Editing a minibinder against a fungal YCII-related domain

The surface covered by this binder combined a helix bearing charged and hydrophobic side chains, a short strand, neighboring loops and the tip of the C-terminal tail. It belonged to a YCII-related domain-containing protein from Dothideomycetes. None of these binders was made or tested, so every structure and outcome here is computed rather than measured.

The target sequence: MAPSSAAAERAPLQEWFVICPDFDGVLEKRLKVRPEHLSRLKQDPDDFWLWGGPMLEEPIQEGKSTPPKMKGSAMLVGARTREEVVERLKNDIYVSEGVWDWDKAQIFPFKSTLRKAL

The starting 72-residue minibinder: GLTWLERLAIEFFEDVVKETPDKKLKKMAKEAIKKIKGGEFKSFEEIREKMREIARRSKEKEIRILFRVPGQ

Folding the sequences together gives this model.
Amino acid sequence: MAPSSAAAERAPLQEWFVICPDFDGVLEKRLKVRPEHLSRLKQDPDDFWLWGGPMLEEPIQEGKSTPPKMKGSAMLVGARTREEVVERLKNDIYVSEGVWDWDKAQIFPFKSTLRKAL
Amino acid sequence: GLTWLERLAIEFFEDVVKETPDKKLKKMAKEAIKKIKGGEFKSFEEIREKMREIARRSKEKEIRILFRVPGQ
Repeated sequence: MAPSSAAAERAPLQEWFVICPDFDGVLEKRLKVRPEHLSRLKQDPDDFWLWGGPMLEEPIQEGKSTPPKMKGSAMLVGARTREEVVERLKNDIYVSEGVWDWDKAQIFPFKSTLRKAL
Repeated sequence: GLTWLERLAIEFFEDVVKETPDKKLKKMAKEAIKKIKGGEFKSFEEIREKMREIARRSKEKEIRILFRVPGQ
């Protein structure tokens, strides 16, 4: 691809820690919308979604077949500015479908110093 | 029936199968899916270790697709 905004030597990607709480009582809707939410995430730039997942009401019990109760999402994303993070997240299908309560979303500049998979 | 964690693990391995250009990693992921569905892992920790192995090999080969967040 020809030089785009990267050729302009723009500010580097930075990490942003994000908390997106759910509205009360939306677990069934969240699970119904989840396949489309995931599908759209896969179309974002490779370096946008760095990690994430649902915040849980309780730790998962390994033998349980039912989904755990979820309270929202927590994520680490890569973006050059806070405005880029806001633009993508506020337009997520979870916001438009009434899963994430956008008024309660929190975005923090972040710097990972230790990351390890469990 | 599959546990919730097992269903999430299958999603991870399915993403590997779909996204990786590495035939060995693709084969490892397909085998993991079969084993989960067949109840052949002794615990979820064994499944997690297989996920770690694929992630490590992907990093060694600089294959970035495997680190996409699967969402919630």

At the start, the binder's first helix laid Trp4 and Leu5 against the target loop running from Ile60 to Pro68, while its Glu11 and Asp15 formed salt bridges with target Arg34 and Lys42. Its third helix met the target's terminal Leu118, and its fourth reached target Lys42, Asp46 and Gly52. A script chose the edits, all in the binder, and each trial was built on and compared with the best sequence so far, called the working design.

Trial 1 made p.Gln72Met at the binder's C-terminus, where the glutamine only brushed target residues such as His37, Gly53 and Met75. Against the working design, the variant tied on predicted affinity and was not kept. Methionine settled against target Leu41, Trp49, Gly52, Gly53 and Met75, while binder Arg68 left target Lys42. A chain end is often mobile, so the new contacts may have been worth little.

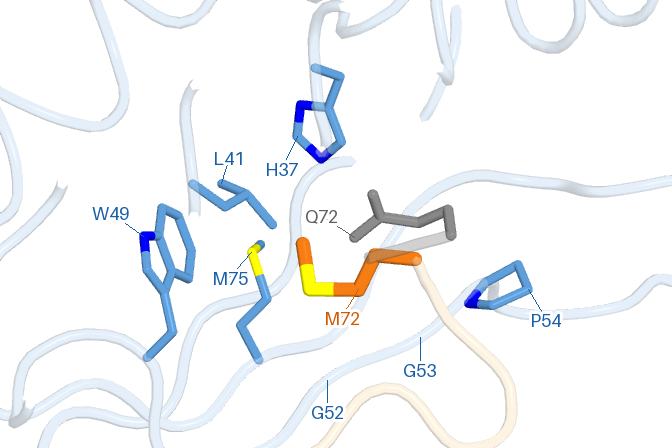
The p.Gln72Met edit near target Leu41, Trp49 and Met75, with the old side chain gray, the new one orange and target residues blue. The close-ups each come from a single predicted structure, whose polar contacts are dashed; the description keeps to bonds found in a majority of the models.

Trial 2 combined p.Pro70Lys, in the fourth helix, with p.Gln72Ile. The proline had grazed target Leu38, and the glutamine had only its faint contacts. Computed for the pair: tighter binding, making this the working design. Lys70 sat near the like-charged target Arg34 and Ile72 found no steady partner, so neither explained the gain directly. However, the binder shifted, and its Trp4 gained target Ile60, Thr66 and Met70, although its Asp15 and Arg68 lost target Lys42. Removing a proline may have let the helix sit differently, but neither edit was tried alone.

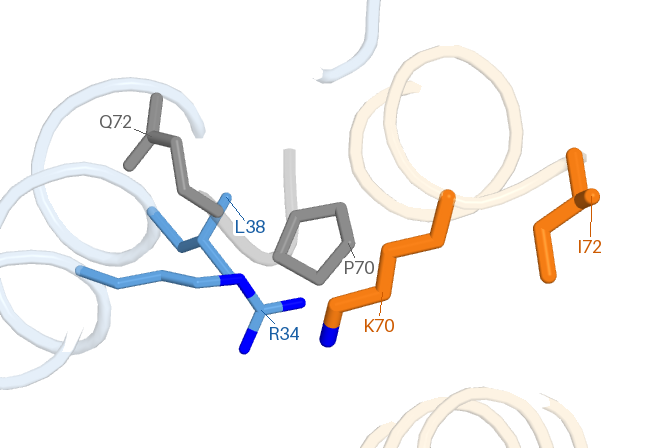
The p.Pro70Lys and p.Gln72Ile edits with target Arg34 and Leu38, the old binder overlaid on the new pose.

Trial 3 made p.Arg68Met in the fourth helix. The arginine now formed a salt bridge with target Asp46, hydrogen-bonded to the backbone of Asp46 and Trp49, lay against Leu50 and paired backbone to backbone with Gly52. Modeling suggested that the binder lost affinity. Methionine held no lasting contact, and binder Ile65 came away from target Lys42 and Trp49. Methionine has similar reach but no charge or side-chain hydrogen-bond donors, which this site apparently needed.

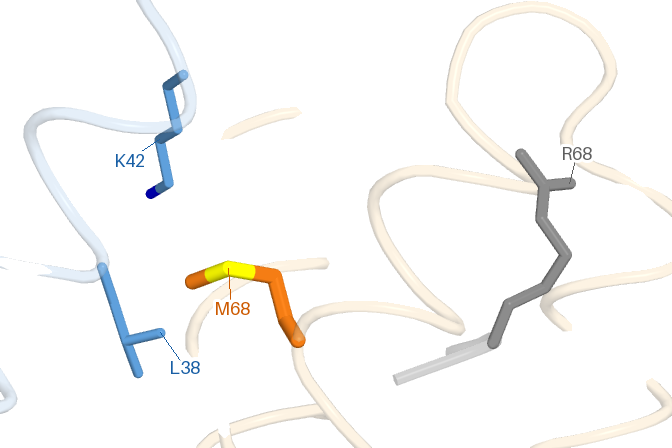
The p.Arg68Met edit with target Leu38 and Lys42, the old binder overlaid on the new pose.

Trial 4 paired p.Glu62Gln with p.Ile72Met. Glu62, in the fourth helix, rested against target Lys42, while Ile72 had no regular partner. What the pair did, basically, was leave predicted binding about as it was, and the working design stood. Gln62 kept the contact, suggesting that the charge was dispensable. Met72 hydrogen-bonded through its backbone to target Arg30 and Tyr94 and nestled against Trp49, Gly52, Gly53, Ser73 and Met75, again without evident benefit.

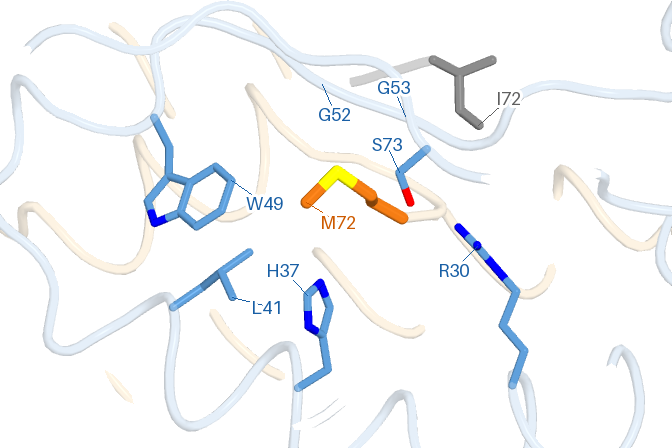
The p.Ile72Met edit near target Arg30, Trp49 and Gly52, the old binder overlaid on the new pose.

Trial 5 made p.Ile72Met alone, replacing the same unengaged isoleucine. The variant roughly matched the working design in predicted affinity and was set aside. This time methionine made no steady contact, and binder Val69 lost target Trp49. Since methionine tied whether or not it touched the target, position 72 seemed to matter little, which indirectly pointed to position 70 for the earlier gain.

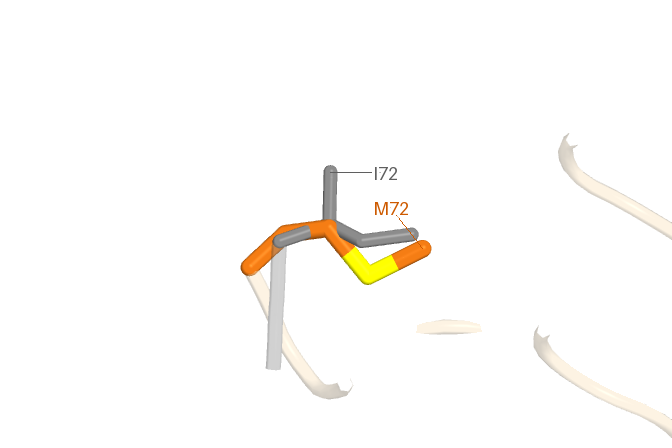
The p.Ile72Met edit, with no target residue close enough to draw.

Trial 6 made p.Ile65Val in the fourth helix, where isoleucine fitted against target Leu41, Lys42 and Trp49. The computed result was weaker binding. Valine kept Leu41 and Trp49 but no longer reached Lys42. Being one carbon smaller, it probably filled this largely hydrophobic patch less completely.

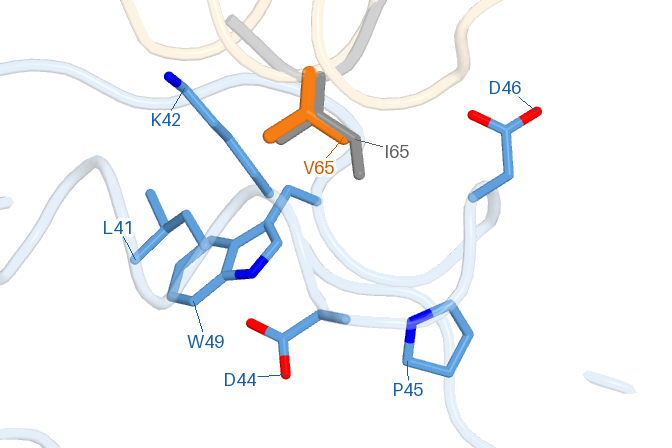
The p.Ile65Val edit beside target Leu41, Lys42 and Trp49.

Trial 7 made p.Lys61Met, one helical turn earlier. The lysine hydrogen-bonded to the backbone of target Asp44 and leaned on Asp46. Modeling suggested a loss of affinity. Methionine had no stable partner and the binder moved, with its Phe44 meeting target Glu62 while its own Glu62 and Ile65 lost target Lys42. A positive hydrogen-bond donor likely suited this acidic loop and helped hold the helix in place.

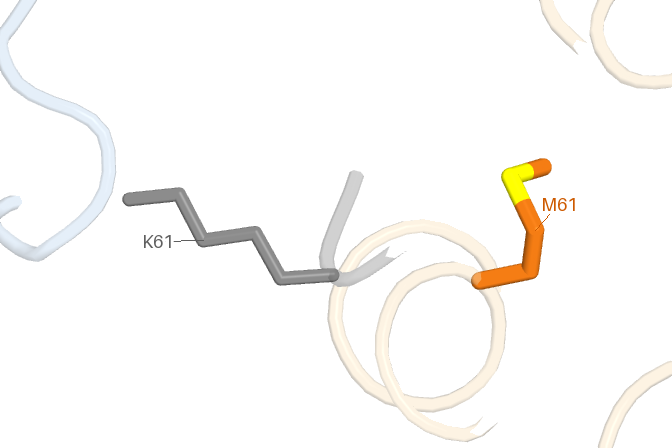
The p.Lys61Met edit, the old binder overlaid on the new pose, with no target residue close enough to draw.

Trial 8 combined p.Arg7Gln in the first helix with p.Leu66His in the fourth. Arg7 hydrogen-bonded to the backbone of target Ser65, and Leu66 touched target Lys42. Together, the edits reduced predicted binding. Both new residues kept those contacts, but the binder changed position, losing the links from its Trp4, Glu19 and Lys61 to target Thr66, Lys42 and Asp44, respectively. That rearrangement may have been the cost, though this trial could not assign it to either edit.

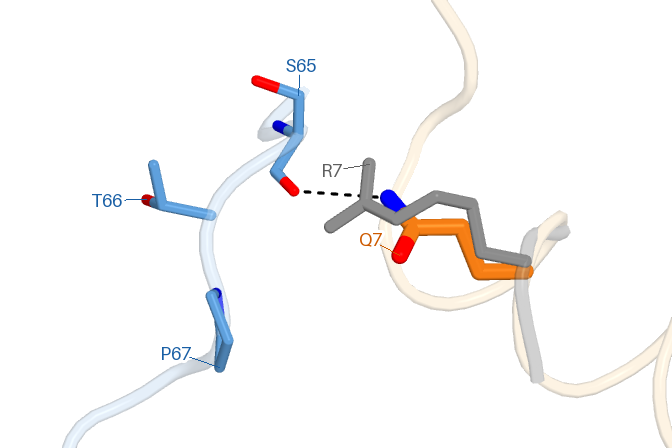
The p.Arg7Gln edit beside target Ser65, Thr66 and Pro67.

Trial 9 brought p.Glu19Asp and p.Leu66Asp. Glu19, in the first helix, formed a salt bridge with target Lys42, the residue Leu66 also touched. Against the working design, the variant lost on predicted affinity. Both aspartates merely skimmed Lys42, and in a shifted pose binder Lys61 lost target Asp44 and Asp46. The charges were complementary to lysine, but the side chains were perhaps too short to make use of that.

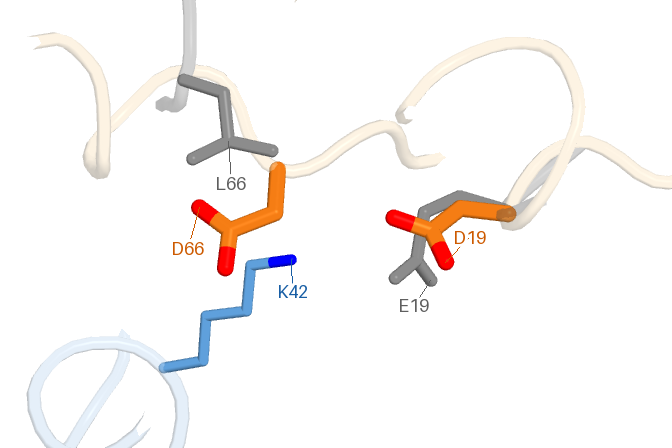
The p.Glu19Asp and p.Leu66Asp edits with target Lys42, the old binder overlaid on the new pose.

Trial 10 joined p.Trp4Leu to p.Arg68Met. Trp4, in the first helix, lay against target Ile60, Thr66, Pro67, Pro68 and Met70 and shared a backbone hydrogen bond with Lys64, while Arg68 held its network around target Asp46. Computed for these edits: much weaker binding. The binder could not be placed reliably, so there were no contacts to read. Because p.Arg68Met alone had cost less, losing the broad tryptophan ring probably added to the damage.

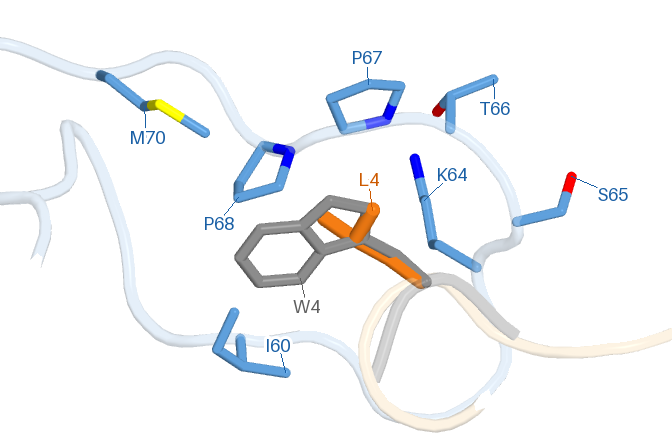
The p.Trp4Leu edit with target Ile60, Pro67, Pro68 and Met70, the variant overlaid on the earlier pose.

Trial 11 made p.Leu8His and p.Glu19Tyr, both in the first helix. Leu8 lightly touched target Arg34, and Glu19 bridged to target Lys42. Modeling suggested that the binder gave up affinity. His8 hydrogen-bonded to Arg34, and Tyr19 both hydrogen-bonded to Lys42 and rested on it, while binder Val69 lost target Trp49. The new bonds may not have repaid the lost salt bridge and hydrophobic contact.

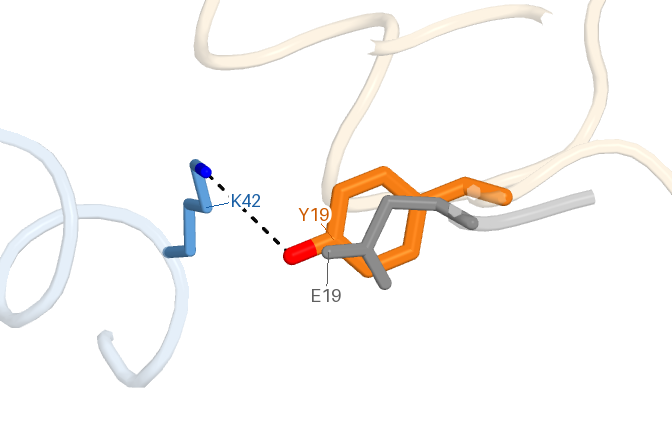
The p.Glu19Tyr edit beside target Lys42.

Trial 12 changed neighbors in the fourth helix with p.Arg64Tyr and p.Ile65Leu. Arg64 formed a salt bridge with target Asp46, and Ile65 sat against target Leu41, Lys42 and Trp49. The predicted effect was to reduce binding. Tyr64 found no steady partner, Leu65 kept only Trp49, and binder Lys61 and Arg68 lost their hydrogen bonds to the backbone of target Asp44 and Asp46. The missing charge, leucine's different branching or both could have been responsible.

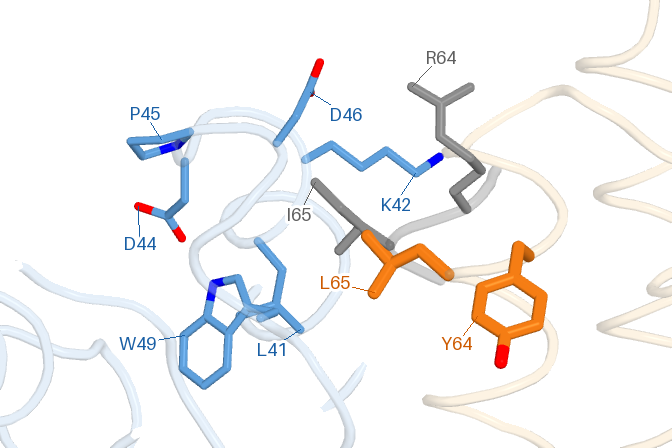
The p.Arg64Tyr and p.Ile65Leu edits near target Leu41, Lys42, Asp46 and Trp49.

Trial 13 combined p.Trp4Gln with p.Lys70Thr. Trp4 covered the target loop around Pro67, and Lys70 stood near the positive target Arg34. The variant fell far behind the working design in predicted affinity. Its position on the target was uncertain. Removing a like-charge pairing seemed an unlikely cause, which cast suspicion on the tryptophan edit without isolating it.

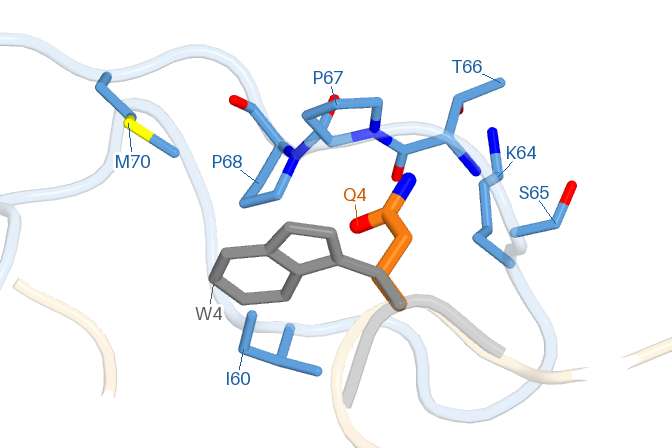
The p.Trp4Gln edit with target Ile60, Pro67, Pro68 and Met70, the variant overlaid on the earlier pose.

Trial 14 made p.Glu11Ala and p.Arg68Leu. Glu11, in the first helix, paired with target Arg34, and Arg68 with target Asp46 and the nearby backbone. The computation gave far weaker binding. No dependable arrangement of the complex emerged. Removing salt bridges from both helices at once plausibly left too little to orient the binder, though each edit's share was unknown.

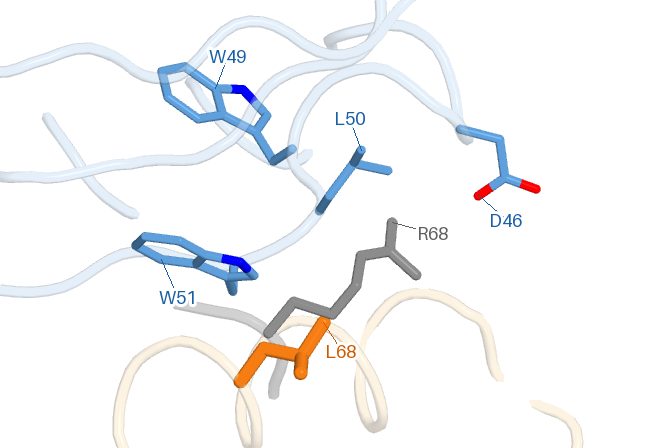
The p.Arg68Leu edit with target Asp46, Trp49, Leu50 and Trp51.

Trial 15 paired p.Glu19Gly with p.Val69Ser. Glu19 bridged to target Lys42, while Val69, in the fourth helix, lay against target Leu41, Trp49 and Gly52. Modeling suggested a large loss of affinity. Neither replacement held a contact, and as the binder shifted its Trp4 lost target Ile60 and Thr66, although its Asp15 picked up Lys42. Glycine tends to destabilize helices and serine is a poor match for a hydrophobic patch, so both may have contributed.

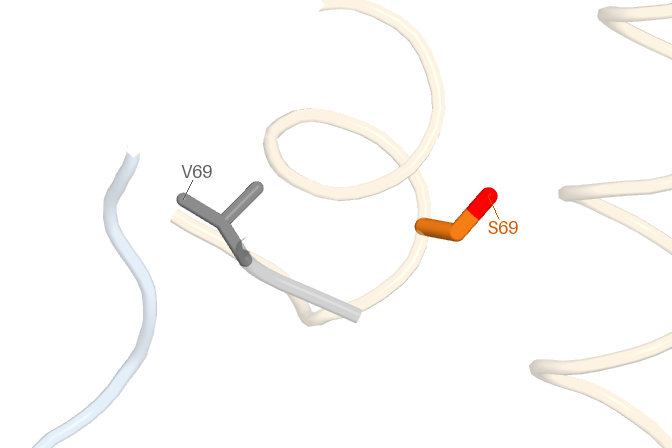
The p.Val69Ser edit, the old binder overlaid on the new pose, with no target residue close enough to draw.

Trial 16 made p.Glu45Arg and p.Arg57Gln in the third helix. Glu45 grazed target Leu118, and Arg57 had no consistent contact. What the pair did was boost predicted binding, and it entered the working design. Arg45 still only grazed Leu118 and Gln57 remained unengaged, though binder Lys18 no longer sat near the like-charged target Lys42. The contacts did not explain the gain, since that pairing had also vanished in weaker variants. Arginine might have suited the target's negative C-terminus better than glutamate did.

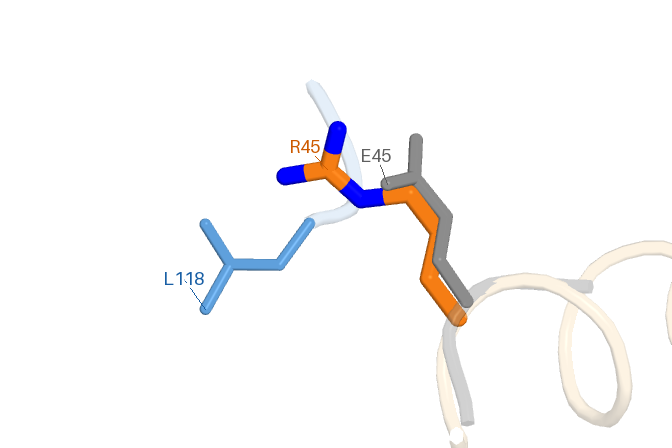
The p.Glu45Arg edit beside target Leu118.

Trial 17 made p.Leu66His alone, replacing the leucine that touched target Lys42. Against the working design, the variant won on predicted affinity and took its place. Histidine contacted target Leu38 as well as Lys42, and binder Asp15 took over the Lys42 salt bridge from Glu19. The flat, polar ring perhaps suited this partly charged helix face. That made p.Arg7Gln the likelier cause of the loss in trial 8, although the background sequence had since changed.

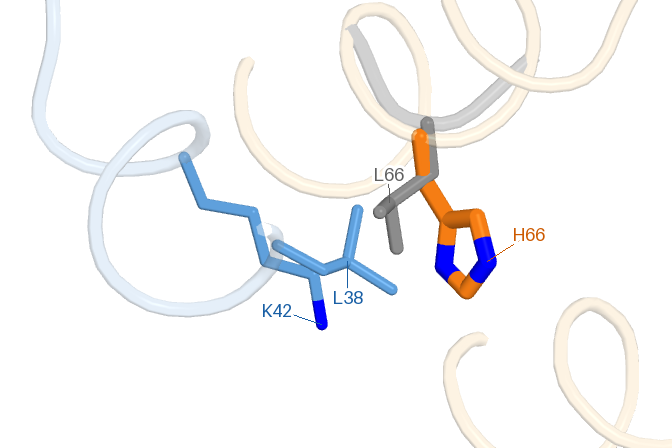
The p.Leu66His edit beside target Leu38 and Lys42.

Trial 18 combined p.Arg64Met and p.Arg68Trp. Both arginines formed salt bridges with target Asp46, and Arg68 also bonded to the surrounding backbone. Computed for the pair: sharply weaker binding. Met64 had no steady contact and Trp68 only brushed target Gly52. Binder Lys61 lost its hydrogen bonds to target Gln43 and Asp44, as did binder Arg48 to target Leu118. Hydrophobic bulk apparently could not replace positive charge at this loop.

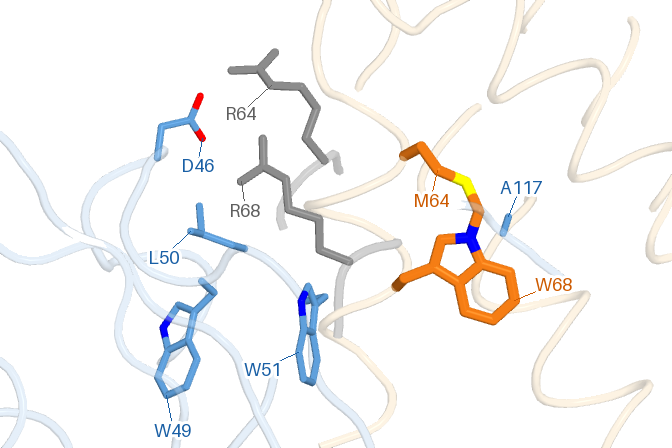
The p.Arg64Met and p.Arg68Trp edits near target Asp46, Trp49 and Leu50.

Trial 19 made p.Trp4Gln alone, replacing the ring that spanned target Ile60, Thr66, Pro67, Pro68 and Met70. Modeling suggested that the binder lost much of its affinity. No trustworthy placement was found, as with every variant lacking Trp4. Here the single edit was enough, probably because a smaller, polar side chain could not cover the proline-rich surface.

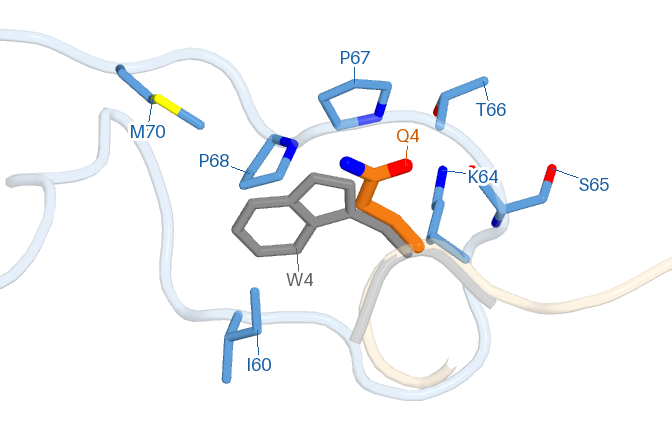
The p.Trp4Gln edit with target Ile60, Thr66, Pro67, Pro68 and Met70, the variant overlaid on the earlier pose.

The best design overall came from trial 17 and carried p.Glu45Arg, p.Arg57Gln, p.Leu66His, p.Pro70Lys and p.Gln72Ile. It was predicted to bind far better than the starting binder, with a confidently modeled interface.

Its sequence: GLTWLERLAIEFFEDVVKETPDKKLKKMAKEAIKKIKGGEFKSFREIREKMREIARQSKEKEIRIHFRVKGI

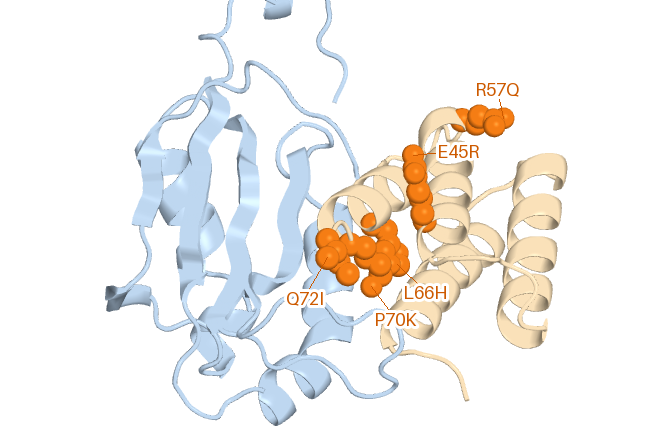
The whole final complex, with the target pale blue, the binder pale orange and side chains that differ from the start as orange spheres.

For this target, the predictions favored tryptophan at binder position 4, covering the loop around target Pro67 and Pro68. They also favored positive hydrogen-bond donors facing the acidic loop of target Asp44 and Asp46: Lys61, Arg68 and probably Arg64, which was never changed alone. Between those loops, target Leu41 and Trp49 were best met by binder Ile65 and, on the evidence of a paired edit, Val69. The target helix suited histidine at binder position 66, against Leu38 and Lys42, with acidic residues such as binder Glu11 and Asp15 within reach of target Arg34 and Lys42.

The predictions argued against shrinking Trp4 or Ile65, putting hydrophobic residues in place of the positive cluster, or relying on aspartates at binder positions 19 and 66 to reach target Lys42. Extra contacts at the binder's C-terminus brought no computed benefit, so they were worth less than preserving how its first and fourth helices sat on the target.